# Minibinder design against a DinB family protein

A phenylalanine on a long loop rich in proline and glycine marked this site on a DinB family protein from a Candidatus Sumerlaeia bacterium. The starting design, a 64-residue binder with three helices, laid its first helix along that loop.

Target: MTREDFLHYAAGVYHGTRSVLRAVPADQLDHRPRPGMMSIGQLIRHLASATASPFKYVLENPGPAPGAGPQLPPVDFYKPYDTVQEALEHLDRDEKSLRETVMAMTEEEFQTRDVRPPWMPHAMKVWHFALDMVDHQSSHRMQLFQYLRCLGLPVNTFTLYGAG

Starting design: MSLEDRLGLVEMIEILLSGTEDEDEIEARESAKETVKYARKDYDPEELERKINKAFDLLKKARQ

Modelled complex:
Amino acid sequence: MTREDFLHYAAGVYHGTRSVLRAVPADQLDHRPRPGMMSIGQLIRHLASATASPFKYVLENPGPAPGAGPQLPPVDFYKPYDTVQEALEHLDRDEKSLRETVMAMTEEEFQTRDVRPPWMPHAMKVWHFALDMVDHQSSHRMQLFQYLRCLGLPVNTFTLYGAG
Amino acid sequence: MSLEDRLGLVEMIEILLSGTEDEDEIEARESAKETVKYARKDYDPEELERKINKAFDLLKKARQ
């Protein structure tokens, strides 16, 4: 997978994420489907900020601290956004940062360099890690989409992919 | 929770706040970063524990 092929794929995911974010009602950011789940405000904070910054962090850091075990943050870790517009603005900066980070690498580095995310038990190629980070965004986009469906909003597959 | 588990949570603070613009969250992130760097060398377990606790205290402050 070339850098440009990856970034073309990633742009499609960011486009769909924007479409779902725009469908979030401004007065529902405190909503959570059940106790123990993220609120919509927390979820859109995570969705807008969890692709490019962690990708760049892993590229710039030597790997997990010795003896550190993988952990999940508690649900109340995320400071929620107060508005959907905050999420949209941050997502735009996140996409720009992803492009800049990927294009700062050569094709050889992107295809052959090994990295180890702290939550993974093995090293992996940078191209594979990049795909995993965008896949993670797609998963949270689907999570948000289902929150909106559970609220009874008239969203569908065209909303999910930004095709309507 | 073991020292190792708490260090893992501190590393997650650094990662999850890597893109933040909130001043209090930046402080927590930088404390977490220093803690992880300290833990990568031969460390004093008591000093590591103090650094871990500081990072959590700063995170708690940032979530007010």
């Amino acid at each position: 997978m070339t850098r440009e092929d990856f970034l073309h794929y990633a742009a499609g995911v960011y486009h769909g994420t924007r479409s779902v974010l725009r469908a979030v009602p401004a007065d529902q950011l405190d909503h959570r489907p059940r106790p123990g789940m993220m609120s919509i405000g927390q979820l859109i904070r995570h969705l807008a900020s969890a692709t490019a910054s962690p990708f760049k962090y892993v590229l710039e850091n030597p790997g997990p601290a010795p003896g550190a075990g993988p952990q999940l943050p508690p649900v109340d870790f995320y400071k929620p956004y107060d508005t959907v517009q905050e999420a949209l603005e941050h997502l735009d900066r996140d996409e720009k940062s992803l492009r800049e980070t990927v294009m700062a690498m050569t094709e050889e580095e992107f295809q052959t360099r090994d990295v180890r995310p702290p939550w993974m038990p093995h090293a992996m190629k940078v191209w594979h890690f990049a795909l995993d980070m965008v896949d993670h965004q797609s998963s949270h986009r689907m999570q948000l989409f289902q929150y909106l469906r559970c609220l009874g909003l008239p969203v569908n597959t065209f909303t999910l992919y930004g095709a309507g | 929770m073991s020292l190792e588990d708490r260090l893992g949570l501190v590393e997650m603070i650094e990662i999850l706040l890597s893109g933040t613009e909130d001043e209090d969250e930046i402080e927590a992130r930088e404390s977490a970063k220093e803690t992880v760097k300290y833990a990568r060398k031969d460390y004093d377990p008591e000093e590591l524990e103090r650094k871990i606790n500081k990072a959590f205290d700063l995170l708690k402050k940032a979530r007010q």

Every structure and binding outcome here came from computed prediction, and none from measurement. Each variant was made from the baseline, the best design up to that point, and compared with it. Swaps always name binder residues.

## The charged edge and the third helix

The first variant was E25->L, in the second helix, where E25 formed a salt bridge with target R45 and lay against target K79. With this swap, the modelled complex seemed more loosely bound. The variant could not be placed reliably. Leucine probably suited these positively charged neighbors less well than an acid did.

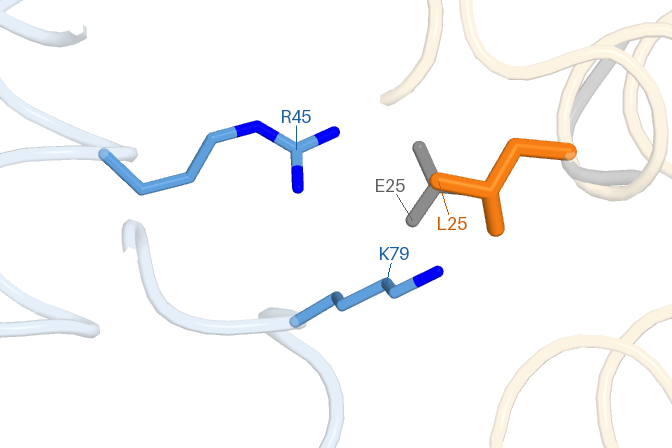
E25->L laid onto the earlier design's pose near target R45 and K79, with the old side chain gray, the new one orange and target residues blue. Dashes in these pictures mark polar contacts in a single prediction; a bond that most other predictions lack is treated as absent in the text.

Next came L9->M, E21->M and E25->F. L9 had rested on target Q71, while E21 and E25 paired with target R93 and R45. In simulations, this variant was predicted to bind less favorably than the baseline. Its position was uncertain, and the loss of acidic partners for the arginines was a plausible cause.

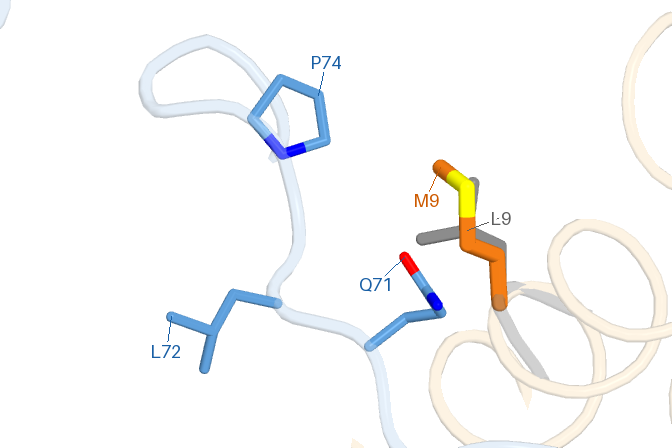
L9->M laid onto the earlier design's pose, with target Q71, L72 and P74.

R63->S shortened a third-helix arginine that had a salt bridge and a backbone hydrogen bond to target D76 and leaned on target F77. The model expected binding to hold about level. Serine made no lasting contact, while binder L9 picked up target P73. The arginine's interactions looked dispensable, perhaps because exposed ion pairs gain little in water. The swap was not kept.

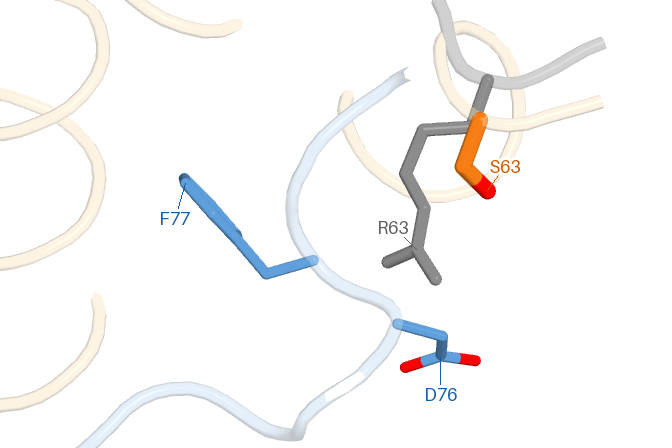
R63->S beside target D76 and F77.

A62->K replaced an alanine that only grazed target K79. Binding was expected to decrease relative to the baseline. No dependable structure emerged, though putting one lysine beside another may have caused repulsion.

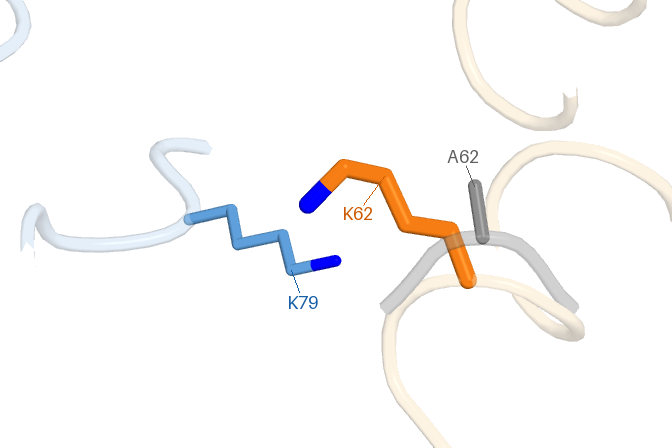
A62->K laid onto the earlier design's pose, with target K79.

## Along the proline-rich loop

R40->N changed a second-helix residue that lay on target P62 and P66 and hydrogen-bonded to the backbone of target G63. With asparagine, the predicted complex seemed looser. Its arrangement was unresolved, but the shorter side chain probably could not reach the loop's backbone as arginine did.

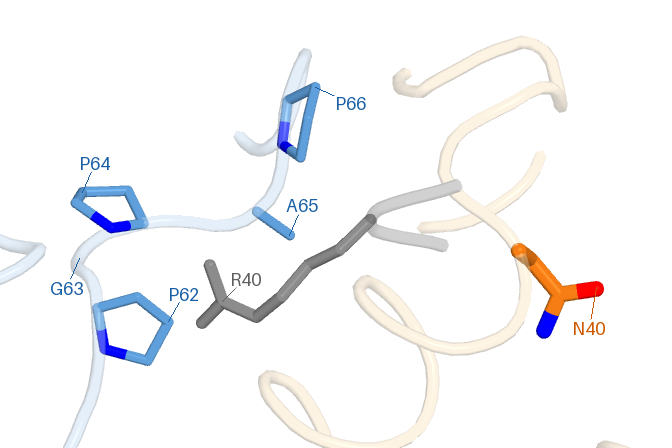
R40->N laid onto the earlier design's pose, with target P62 through P66.

L9->F, L16->H and D22->A were combined. L9 had touched target Q71, L16 sat against target P73, F77 and Y78, and D22 paired with target K79. The variant's computed binding was less favorable than the baseline's. It had no trustworthy placement. A polar histidine in a nonpolar patch and a missing salt bridge were both possible causes.

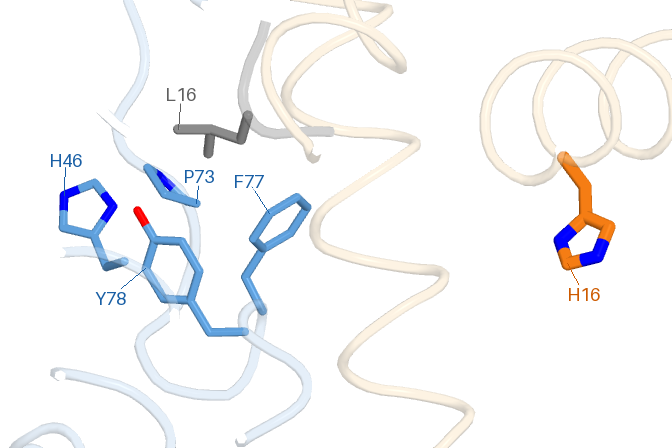
L16->H laid onto the earlier design's pose, with target H46, P73, F77 and Y78.

L16->M and L59->E altered two leucines that both touched target F77. The model expected binding to fall. The pose was uncertain, but a charge beside that ring may have been costly, as may a more flexible side chain at position 16.

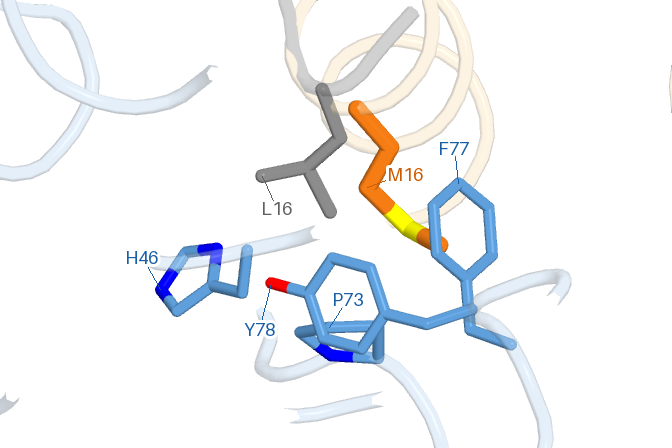
L16->M laid onto the earlier design's pose, with target H46, P73, F77 and Y78.

D5->E lengthened a first-helix acid that touched and hydrogen-bonded to target Q71. Binding was expected to increase, and this variant became the baseline. E5 stayed against Q71 without the hydrogen bond, and binder L7 and V36 gained contact with target P66. L7 left target A65, the E21 salt bridge lapsed, and R40 lost its bond to target G63. These mixed changes did not clearly explain the gain, although glutamate generally suits a helix better than aspartate.

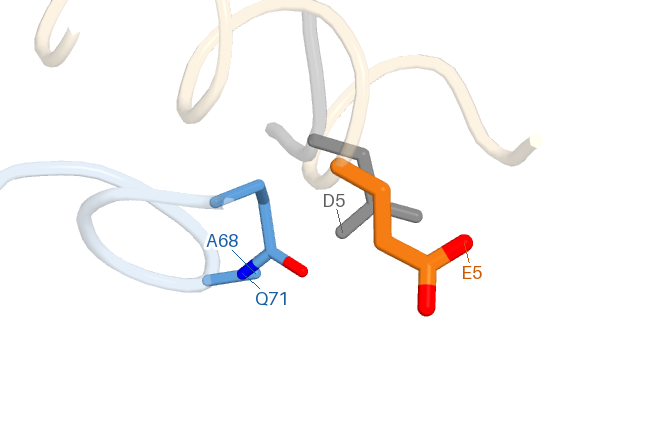
D5->E beside target A68 and Q71.

L7->M, I15->R and R63->I followed. L7 had rested on target P66, I15 on target Y57 and W119, and R63 on target D76 and F77. With these swaps, the modelled complex seemed far more loosely bound. It could not be positioned with confidence. Since position 63 had tolerated serine, a charged arginine forced among aromatic rings at position 15 was the leading suspect, though unproven.

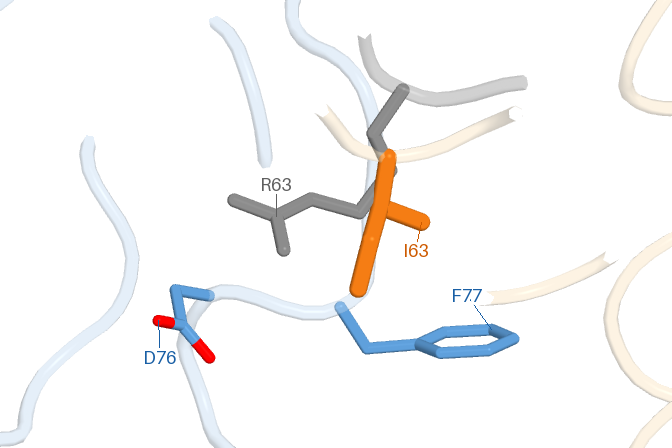
R63->I with target D76 and F77.

Another variant joined M1->V, R40->Q and L59->V. M1 had touched target Q71, L59 touched target F77, and R40 lay on target P66 while bonding to the backbone of target P64. In simulations, the variant was predicted to bind much less favorably than the baseline. No reliable pose resulted. Each swap shortened a contacting side chain, and glutamine, like asparagine, may have lacked the reach needed at position 40.

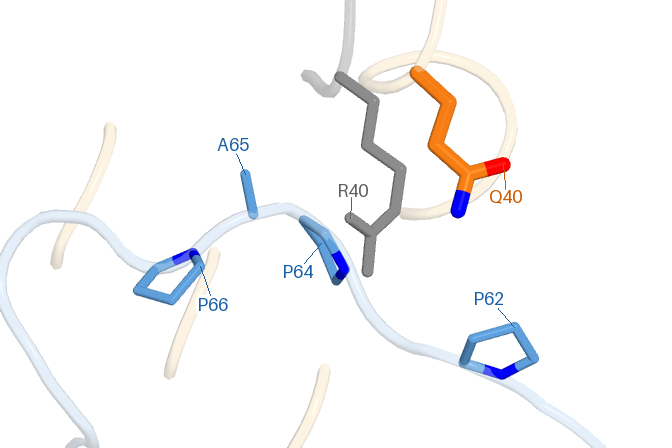
R40->Q with target P62, P64, A65 and P66.

## The start of the first helix

E4->Q removed the charge from a residue lying against target G67. The model expected binding to stay about the same. Q4 kept that contact and added target A68, including a hydrogen bond between the backbones. New contacts also appeared with target Q71, F77 and H90, yet brought no clear benefit. The charge seemed unimportant, and the baseline stood.

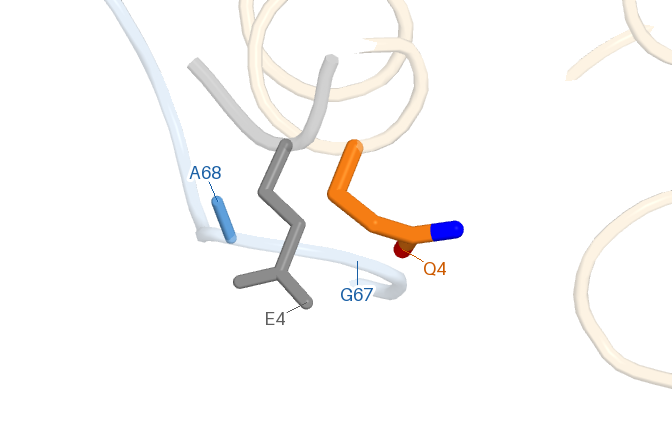
E4->Q beside target G67 and A68.

E5->D restored the original residue beside target Q71, together with K41->E at a loop position with no regular target contact. Binding was expected to drop below the baseline. D5 regained its hydrogen bond, but binder L7 and V36 lost target P66, and M1 lost target Q71. This fitted the earlier preference for glutamate, though K41->E may have contributed.

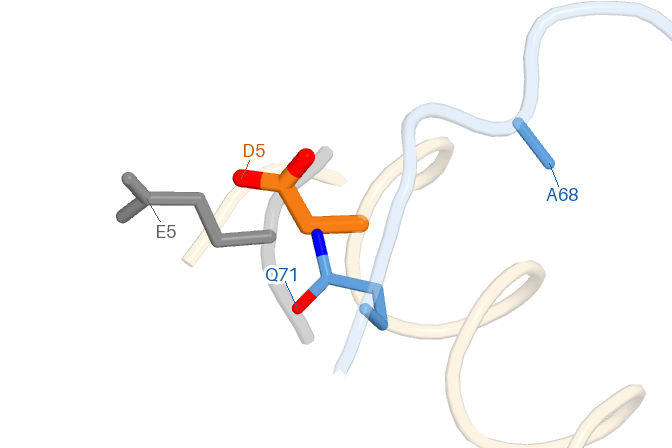
E5->D beside target A68 and Q71.

E4->Q was then paired with E11->Q. E4 had touched target G67, and E11 target P70. With both swaps, the predicted complex seemed more tightly bound, and both were carried forward. Q4 stayed on G67, while Q11 hydrogen-bonded to target Y57 and the backbone of target G63 and A65, and nestled against target P64 and P118. Because E4->Q alone had changed little, E11->Q probably supplied the gain. An amide can donate hydrogen bonds to backbone carbonyls, which a carboxylate cannot.

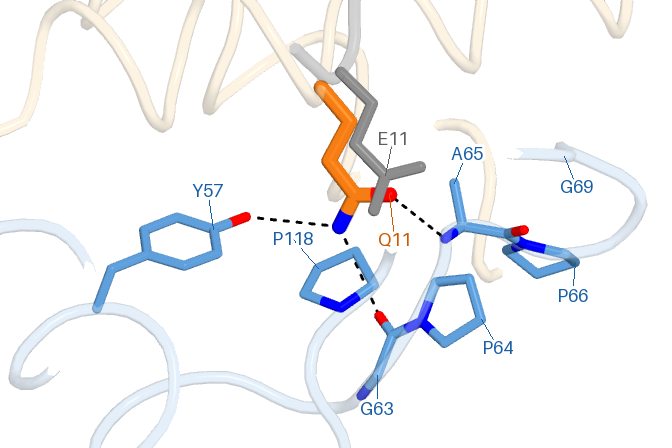
E11->Q among target Y57, G63, P64, A65, P66, G69 and P118.

## The aromatic residues and their surroundings

G8->S, I13->F and E21->Q came next. G8 had skimmed target A68, G69 and Q71, I13 touched target F77, and E21 was again paired with target R93. The variant's computed binding was far less favorable than the baseline's. S8 bonded to the backbone of target P66, A68 and G69, and F13 stayed on F77, but Q21 hardly reached R93. Binder L7, L9 and R40 each lost contact with part of the loop. The added bulk may have displaced it, and the lost salt bridge may also have mattered.

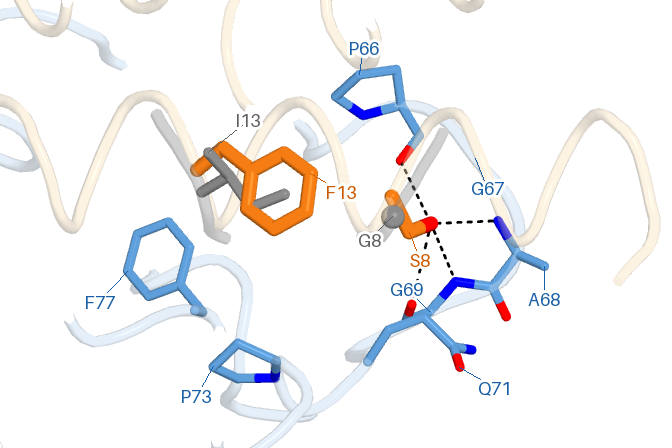
G8->S and I13->F with target P66 through G69, Q71, P73 and F77.

E5->D, E14->S and D22->T changed residues that had met target Q71, Y57 and K79, respectively. The model expected binding to fall sharply. The placement was too uncertain to read contacts from. Aspartate had already looked less suitable at position 5, and threonine could not preserve the salt bridge at position 22.

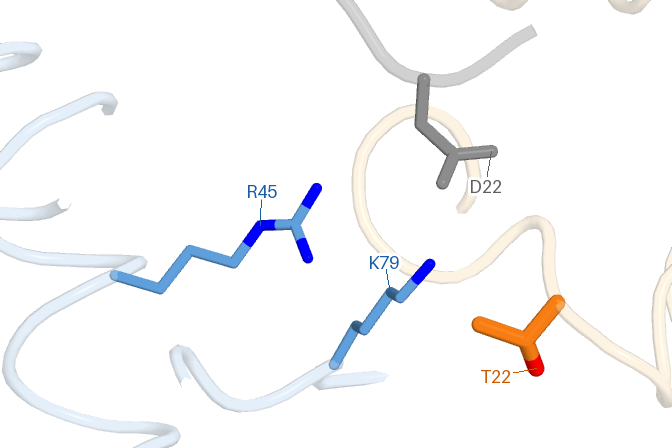
D22->T laid onto the earlier design's pose, with target R45 and K79.

L9->Q, E14->G and L16->F were made together. L9 had lain on target Q71 and P73, E14 hydrogen-bonded to target Y57, and L16 by then touched only target P73. Binding was expected to increase over the baseline, and all three swaps were kept. F16 spread across target H46, L72, P73, F77 and Y78. Q9 stayed on Q71 and bonded to the L72 backbone. G14 only brushed Y57, which binder S18 now touched. A large, nonpolar ring plausibly filled the patch better than leucine, histidine or methionine, but no swap here was tested alone.

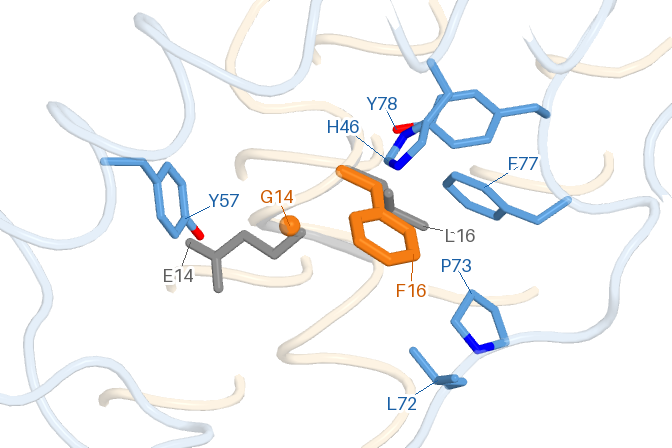
L16->F and E14->G with target H46, Y57, L72, P73, F77 and Y78.

## The interface as a whole

That variant was the best overall, carrying E4->Q, D5->E, L9->Q, E11->Q, E14->G and L16->F. It was predicted to bind far better than the start, with a confidently modelled interface.

Final design: MSLQERLGQVQMIGIFLSGTEDEDEIEARESAKETVKYARKDYDPEELERKINKAFDLLKKARQ

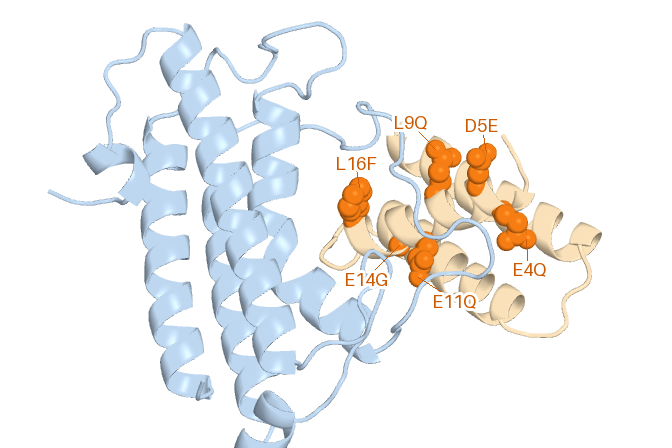
The whole final complex, target pale blue and binder pale orange, with side chains that differ from the start as orange spheres.

The predictions favored a nonpolar face on the binder, with F16 in the patch between target H46, P73 and Y78, I13, L17 and L59 around target F77, and I15 against target Y57, P118 and W119. Along the loop, they favored side chains able to donate hydrogen bonds to the target's backbone, above all Q11 and the long R40, and possibly Q9. Glutamate was preferred at position 5, and glycine remained at position 8, where the backbones met. Positions 4 and 63 tolerated glutamine and serine.

The predictions argued against shortening R40, replacing E25 with a nonpolar residue, or putting lysine at position 62 near target K79. On weaker evidence from combined swaps, they also disfavored charges at positions 15 and 59, extra bulk at 8 and 13, and removing the acids at 21 and 22.